# Shaping a minibinder against a TusA family sulfurtransferase

The target, a sulfurtransferase TusA family protein from Psychrobacter: MIHINLASDDQQALLKNSLDTLPVSETEKLNAITPELNITALVDGRGLACPMPLLKTKVALRTMKPSESVYILATDPNSQTDLDAFCQQAGLQLVLSTLSNKSLDDSLEKLDTIFHLIITKTNGN

The starting binder, 86 residues long: NIDDEFFEFSLEQMIEIIIDIADDEEDDSFIEFFIKIIFRALQKIKNKEKVIKVLEKIEKQLRKEKPSENAIKLFEKILEEFKKKN

Predicted starting complex, target first:
């Protein structure tokens, strides 16, 4: 079960649309690995060069409780690599790392490649 | 390639976040991880002289604001290593 617990209606809509763009195989893997996924933060890093999505993720993690998850969007492929290395360094769970090629809203360029990552905060982070 | 307008805006945002991380972070291993990440991003920028000039301008502003020792250490290491390799 994926629980979305974001403060902003705009953030909740973006996250819901983001989840809807994922391949069915990735959604099925996600549901199998994490029976209770609680997303409490969203980092919208689209259009930002690395390392900005990583840095924003670190800030978001600071205020999250253990076992809560952050959803990250990025368009720079180096952000996916940087976030993976960060999870290894920090002992964080990288629950999802994939891409989609669909627009998430009307303000974006069509058929843009968007990287999607989900990181779960572990104890002691 | 990052263009000049995006570069200056991104660098200012990056420095604000780095200072915030360094002020809160007691673990030197995270500071060193972020130094490595930032250094790689700066090395991709073609105009090395412009990078140095912008970093020196930010350093002057940072010192006026009386930053933490960790924030100063982080910034000085990035600038020193970038000048050494470029």
């Amino acid at each position: 079960m994926i629980h979305i617990n974001l403060a902003s209606d705009d953030q909740q809509a973006l996250l819901k649309n983001s989840l809807d763009t994922l391949p069915v195989s990735e959604t099925e893997k996600l549901n199998a690995i994490t029976p209770e996924l609680n997303i409490t933060a969203l980092v919208d890093g689209r259009g930002l060069a690395c390392p900005m999505p990583l840095l924003k993720t670190k800030v978001a993690l600071r205020t999250m409780k253990p076992s809560e998850s952050v959803y990250i969007l990025a368009t720079d492929p180096n952000s996916q690599t940087d976030l993976d290395a960060f999870c290894q360094q920090a002992g964080l769970q990288l629950v999802l790392s994939t891409l989609s090629n669909k627009s998430l809203d009307d303000s974006l360029e069509k058929l843009d490649t968007i990287f999607h990552l989900i990181i779960t905060k572990t104890n002691g982070n | 390639n990052i263009d000049d307008e995006f570069f200056e805006f991104s660098l200012e945002q990056m420095i604000e976040i780095i200072i915030d991380i360094a002020d809160d972070e007691e673990d030197d291993s995270f500071i060193e991880f972020f130094i490595k990440i930032i250094f790689r991003a700066l090395q991709k920028i073609k105009n090395k002289e412009k990078v140095i000039k912008v970093l020196e301008k930010i350093e002057k502003q940072l010192r006026k604001e009386k930053p933490s020792e960790n924030a100063i250490k982080l910034f000085e290491k990035i600038l020193e290593e970038f000048k050494k390799k470029n």

The site is mostly helical. Target residues P51, M52, L54, L55 and F86 form a nonpolar surface, accompanied by the charged K58, R62 and D82. The binder meets it with helices 1 and 2 and the loop between them.

All structures and binding effects here are predicted by computer, and none is measured in a laboratory. Each trial makes substitutions in the incumbent, the best design so far, and only a variant that beats it is carried forward.

## Trial 1

What happens with E25→N and F33→K together? The binder's loop residue E25 forms a salt bridge with target K58, and its F33, in helix 2, rests on target L54, A85 and F86.

Computed binding goes down sharply, and the variant cannot be placed reliably on the target. Charge on a nonpolar patch and a lost ion pair are plausible causes, but the trial cannot separate them.

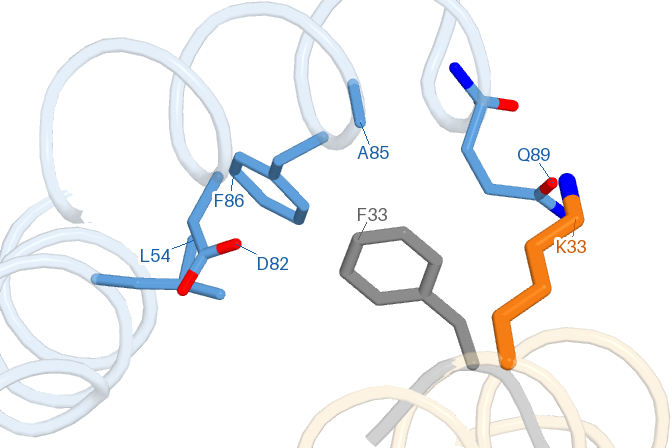
F33→K, with the variant laid onto the incumbent's pose, shows the old side chain in gray, the new in orange, and target L54, A85 and F86 in blue. The close-ups each come from a single predicted structure, whose polar contacts are dashed; only those that persist from model to model count as bonds in the text.

## Trial 2

How does F33→L fare, replacing the ring against target L54, A85 and F86 with a smaller hydrocarbon?

The variant is predicted to bind worse. Leucine keeps only target F86, and new contacts elsewhere do not compensate. The ring probably spans this patch better.

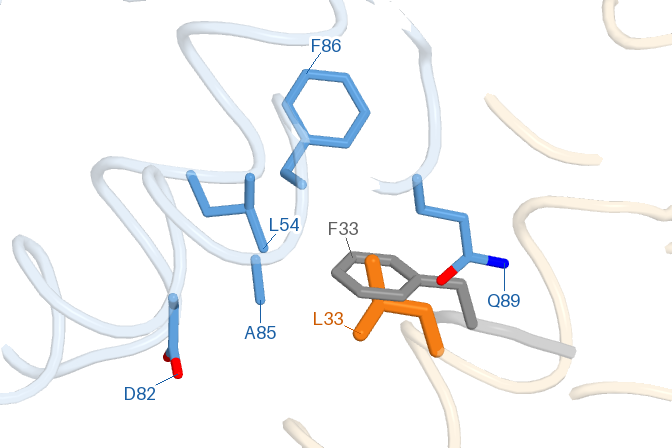
F33→L is shown beside target L54, A85 and F86.

## Trial 3

What does I38→V do in helix 2, where isoleucine only grazes target P51?

The substitution is predicted to be tolerated, and the starting design stays. Valine has no lasting target contact, while binder A41 gains target P51 and binder I37 loses target D82. The deleted methyl group apparently contributes little.

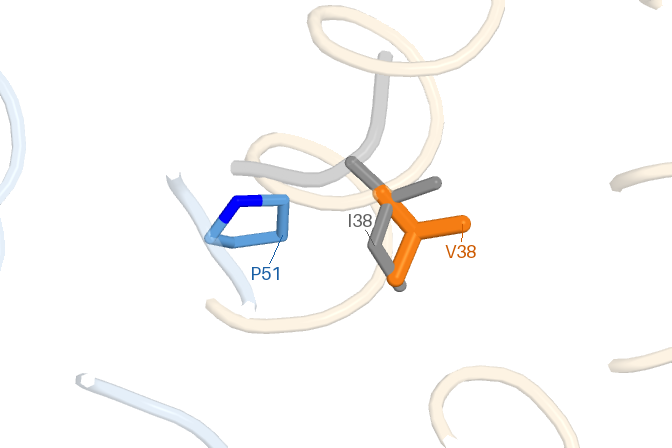
I38→V is shown with target P51.

## Trial 4

What if F30→V accompanies I38→V? In helix 2, binder F30 lies against target F86 and A90, while binder I38 brushes target P51.

The pair is predicted to bind better and becomes the incumbent. Binder V30 keeps only target A90, and V38 makes no stable contact. Binder A41 gains target P51, and binder D24 loses its salt bridge to target R62. Since I38→V alone is neutral, F30→V probably drives the gain, perhaps by easing crowding.

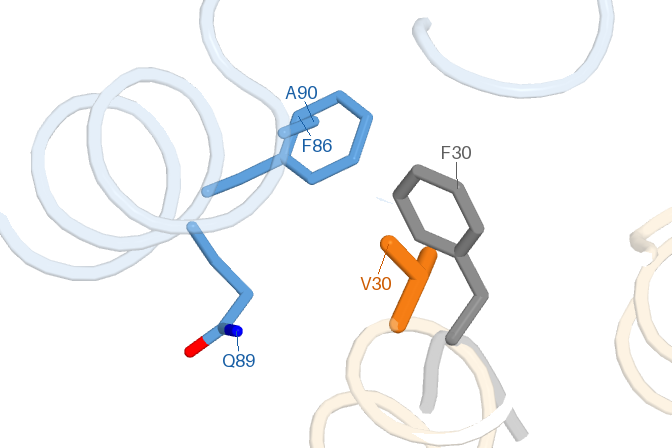
F30→V is shown near target F86, Q89 and A90.

## Trial 5

What comes of D20→W with A41→L? Binder D20, in helix 1, pairs with target R62, and binder A41, in helix 2, touches target P51.

This variant is inferior by the score. Tryptophan lies on target V59 and R62, whose salt bridge passes to binder D24. Leucine hardly meets target P51, and binder I37 loses target D82. Added bulk may fit poorly at either position.

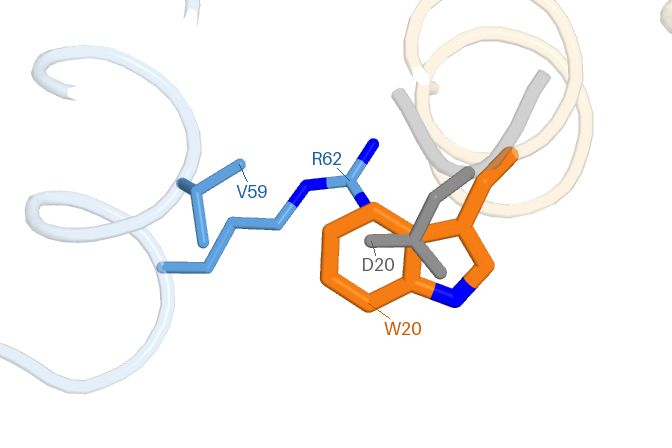
D20→W is shown with target V59 and R62.

## Trial 6

How do D20→L and E25→R fare, replacing the acids that pair with target R62 and K58, respectively?

Computed binding is about unchanged, so the incumbent stays. Leucine rests against target R62, and the new arginine finds no steady partner. Binder D24 now bridges to both target K58 and R62, which may offset the losses.

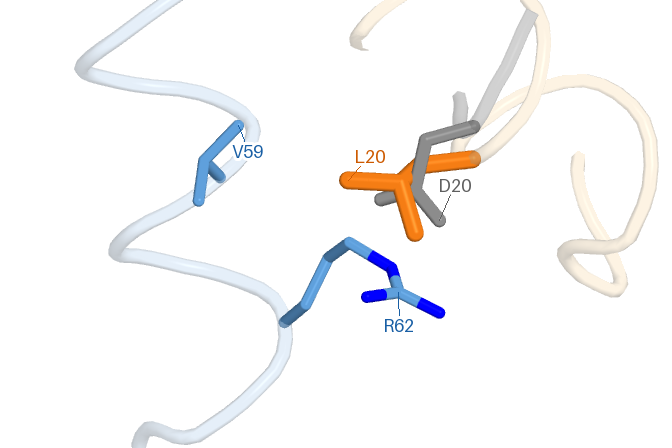
D20→L is shown with target V59 and R62.

## Trial 7

What does F33→Y do by adding a hydroxyl to the ring on target L54, A85, F86 and Q89?

The variant is less likely to bind, by the model. Tyrosine keeps those contacts and adds a hydrogen bond to the backbone of target D82, so the contacts do not explain the decline. Stripping water from the hydroxyl may cost more than the bond returns.

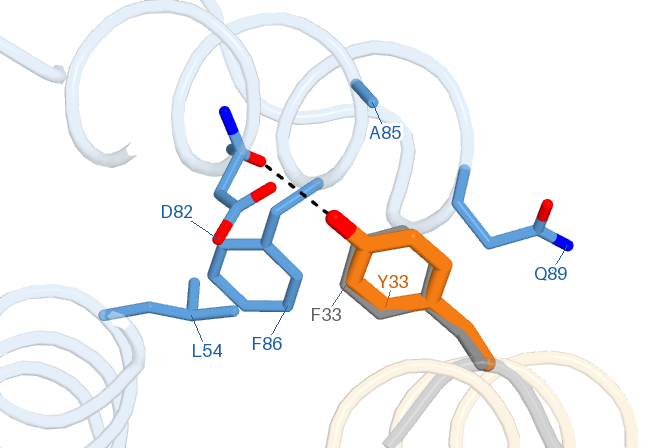
F33→Y is shown among target L54, D82, A85, F86 and Q89.

## Trial 8

What follows from S29→H in helix 2, where serine hydrogen-bonds to target Q89?

The variant is level by the score and is not kept. Histidine only skims target Q89, suggesting that the hydrogen bond adds little.

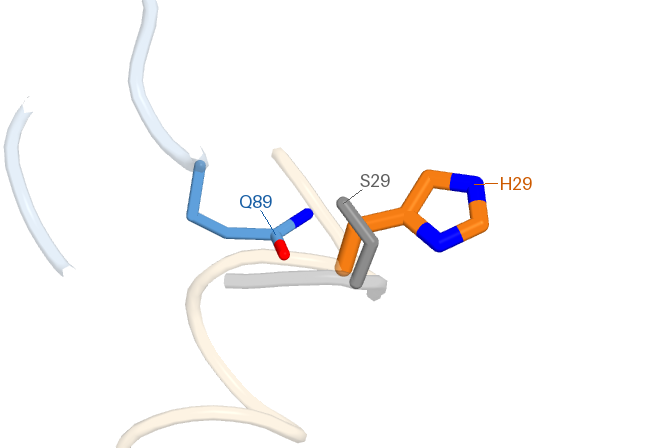
S29→H is shown beside target Q89.

## Trial 9

How does I17→V fare, shortening a helix 1 side chain that leans on target L55?

It is predicted to bind about as well, leaving the incumbent in place. Valine still reaches target L55, which may be enough, and binder D24 regains its salt bridge to target R62.

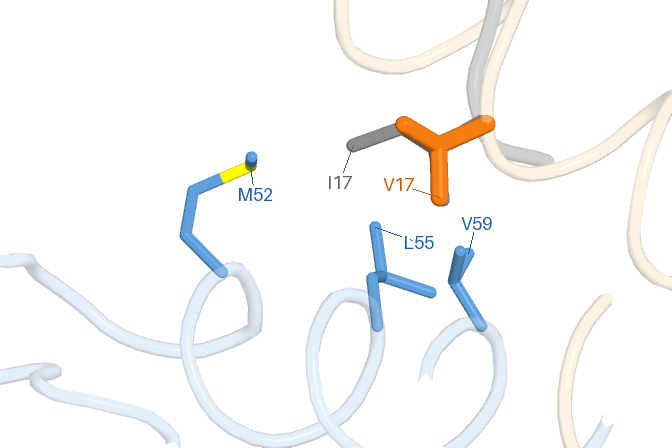
I17→V is shown near target M52, L55 and V59.

## Trial 10

What about I17→L, which moves the branch point of that same side chain on target L55?

Computed binding goes up, giving a new incumbent. Leucine touches target M52 as well as L55, and binder I21 gains target L55 and V59. Leucine and isoleucine are the same size, so shape probably accounts for the gain.

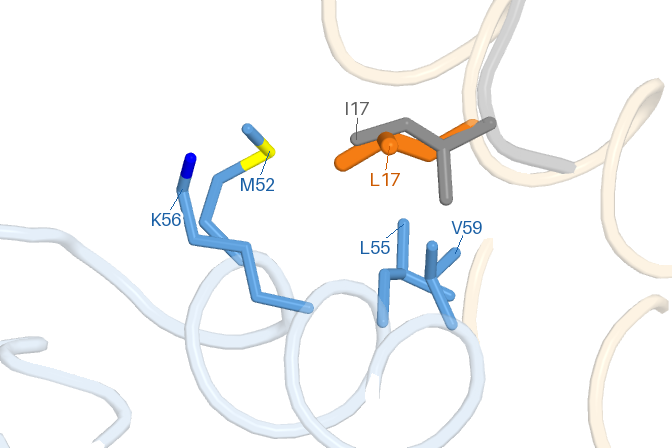
I17→L is shown near target M52, L55, K56 and V59.

## Trial 11

How does F33→L behave in this incumbent, where the ring contacts target L54, A85, F86 and Q89?

It is again predicted to be damaging. Leucine loses target L54, and binder I37 loses target P51, although other contacts appear. Both leucine trials at this position suggest that reaching target L54 matters.

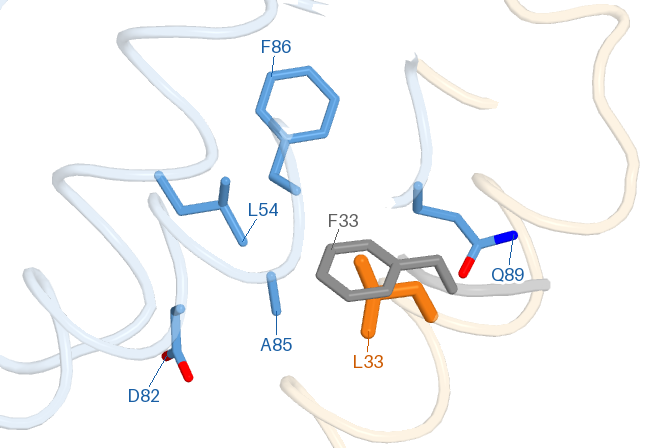
F33→L is shown among target L54, A85, F86 and Q89.

## Trial 12

What happens when E25→D shortens the loop acid paired with target K58?

The variant is predicted to bind worse. Aspartate makes no persistent contact, binder E26 takes over target K58, and binder I21 loses target V59. The loop may shift and disturb the neighboring helix.

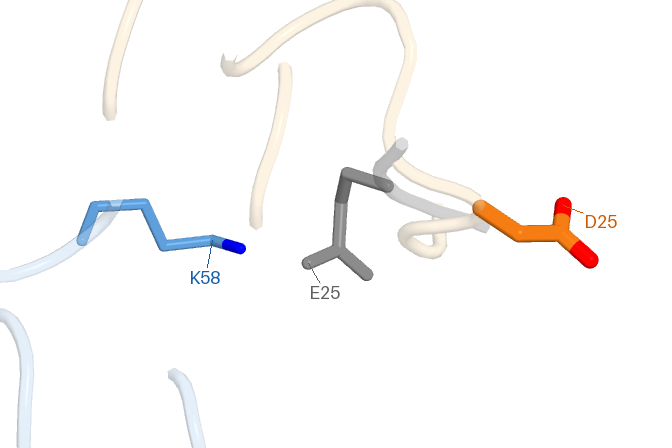
E25→D is shown with target K58.

## Trial 13

What does I18→L do in helix 1, where isoleucine has only a glancing contact with target L55?

The variant is superior by the score and becomes the incumbent. Leucine itself has no stable target contact, but binder V38 now meets target L55. The effect may be indirect, through how the binder's helices sit together.

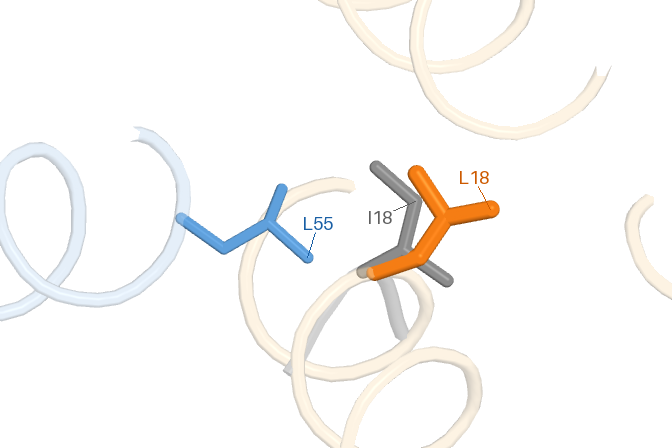
I18→L is shown with target L55.

## Trial 14

How does I21→V fare, trimming a helix 1 side chain that covers target L55, K58 and V59?

Computed binding goes down. Valine keeps only target K58, and binder V38 loses target L55, though helix 2 gains contacts elsewhere. Valine is probably too short to cover this nonpolar stretch.

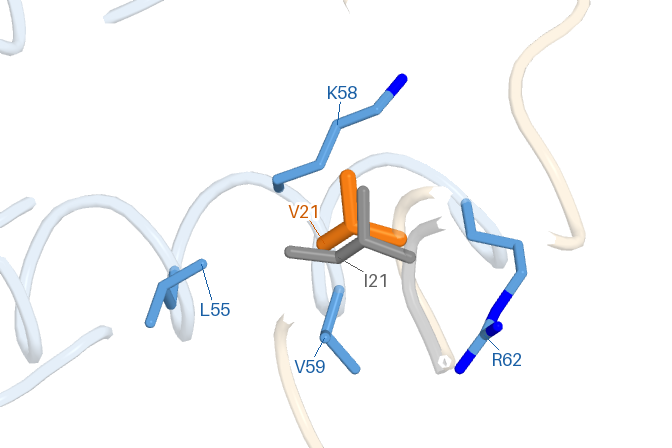
I21→V is shown beside target L55, K58, V59 and R62.

## Trial 15

What comes of R40→Y in helix 2, where arginine forms a salt bridge with target D82?

The substitution is predicted to be tolerated but is not kept. Tyrosine does not settle against the target, so the salt bridge appears dispensable, perhaps because water competes for both charges.

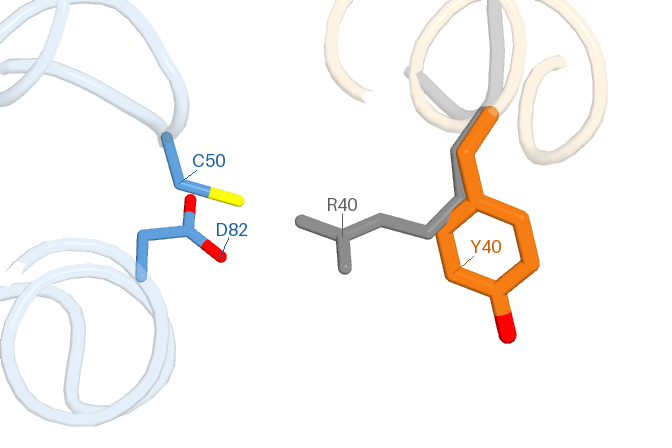
R40→Y is shown with target C50 and D82.

## Trial 16

What if I21→V comes with I58→S? Binder I21 touches target L55, K58 and V59, whereas binder I58, in helix 3, has no regular target contact.

The pair is less likely to bind, by the model. Valine again keeps only target K58, serine stays out of contact, and binder M14 and V38 lose target L55. I21→V alone could explain the decline, leaving serine's effect unclear.

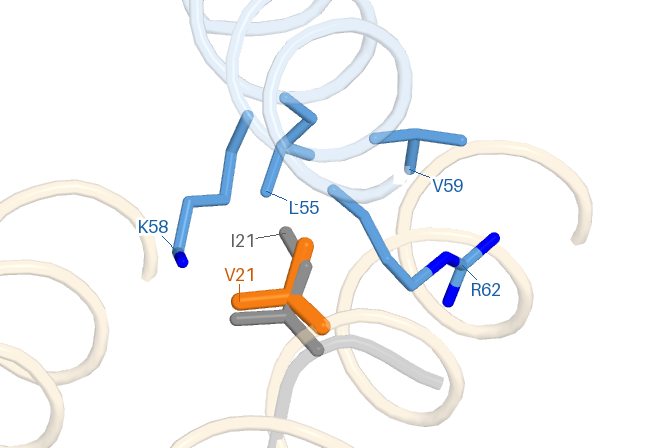
I21→V is shown near target L55, K58, V59 and R62.

## Trial 17

How does E25→D fare now that the binder carries L18, with glutamate still paired to target K58?

The variant is predicted to bind far worse. Aspartate keeps the salt bridge, but binder I21 loses target V59 and binder V38 loses target L55. As in trial 12, the shorter acid may disturb nearby packing, though the contacts do not explain so large a drop.

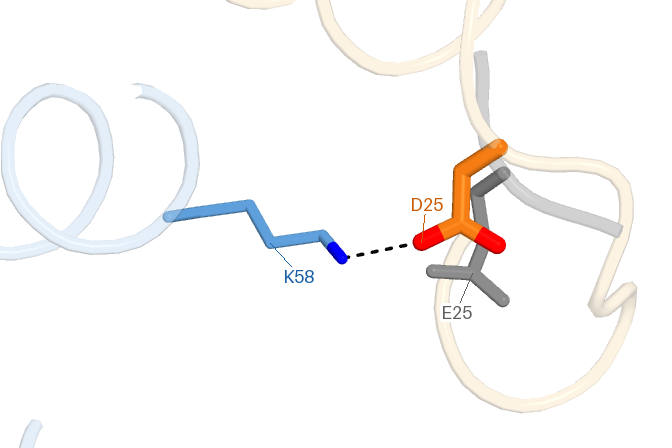
E25→D is shown beside target K58.

## What this target wants

The best design comes from trial 13 and carries I17→L, I18→L, F30→V and I38→V. It is predicted to bind far better than the start, with a confidently modelled interface.

Its sequence: NIDDEFFEFSLEQMIELLIDIADDEEDDSVIEFFIKIVFRALQKIKNKEKVIKVLEKIEKQLRKEKPSENAIKLFEKILEEFKKKN

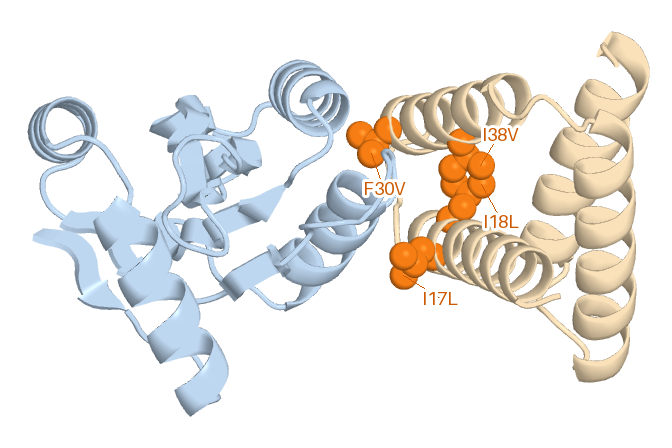
The final complex shows the target in pale blue, the binder in pale orange, and side chains that differ from the start as orange spheres.

The predictions favor a nonpolar face with closely fitted shapes. In helix 1, binder M14, L17 and I21 cover target P51, M52, L55, K58 and V59. Leucine is preferred at binder position 17, isoleucine over valine at 21, and leucine in the supporting position 18.

In helix 2, binder F33, F34 and I37 gather around target L54, with the rings also reaching target F86, while binder V38 and A41 touch target L55 and P51, respectively. Phenylalanine is the best residue tried at binder position 33, whereas the smaller valine appears to suit position 30. Binder M14, F34 and I37 are never varied, so their roles rest on modelled contacts alone.

Among polar contacts, the predictions favor keeping binder E25 opposite target K58, with binder D20 and D24 near target R62. Replacing D20 and E25 is tolerated in one variant where D24 serves both partners. The polar contacts of binder S29 and R40 each seem optional.

The predictions argue against shortening binder I21, putting aspartate at binder position 25, swapping F33 for leucine or tyrosine, and the pairs E25→N with F33→K and D20→W with A41→L. Neither a preserved charge nor an added hydrogen bond guarantees that computed binding will hold.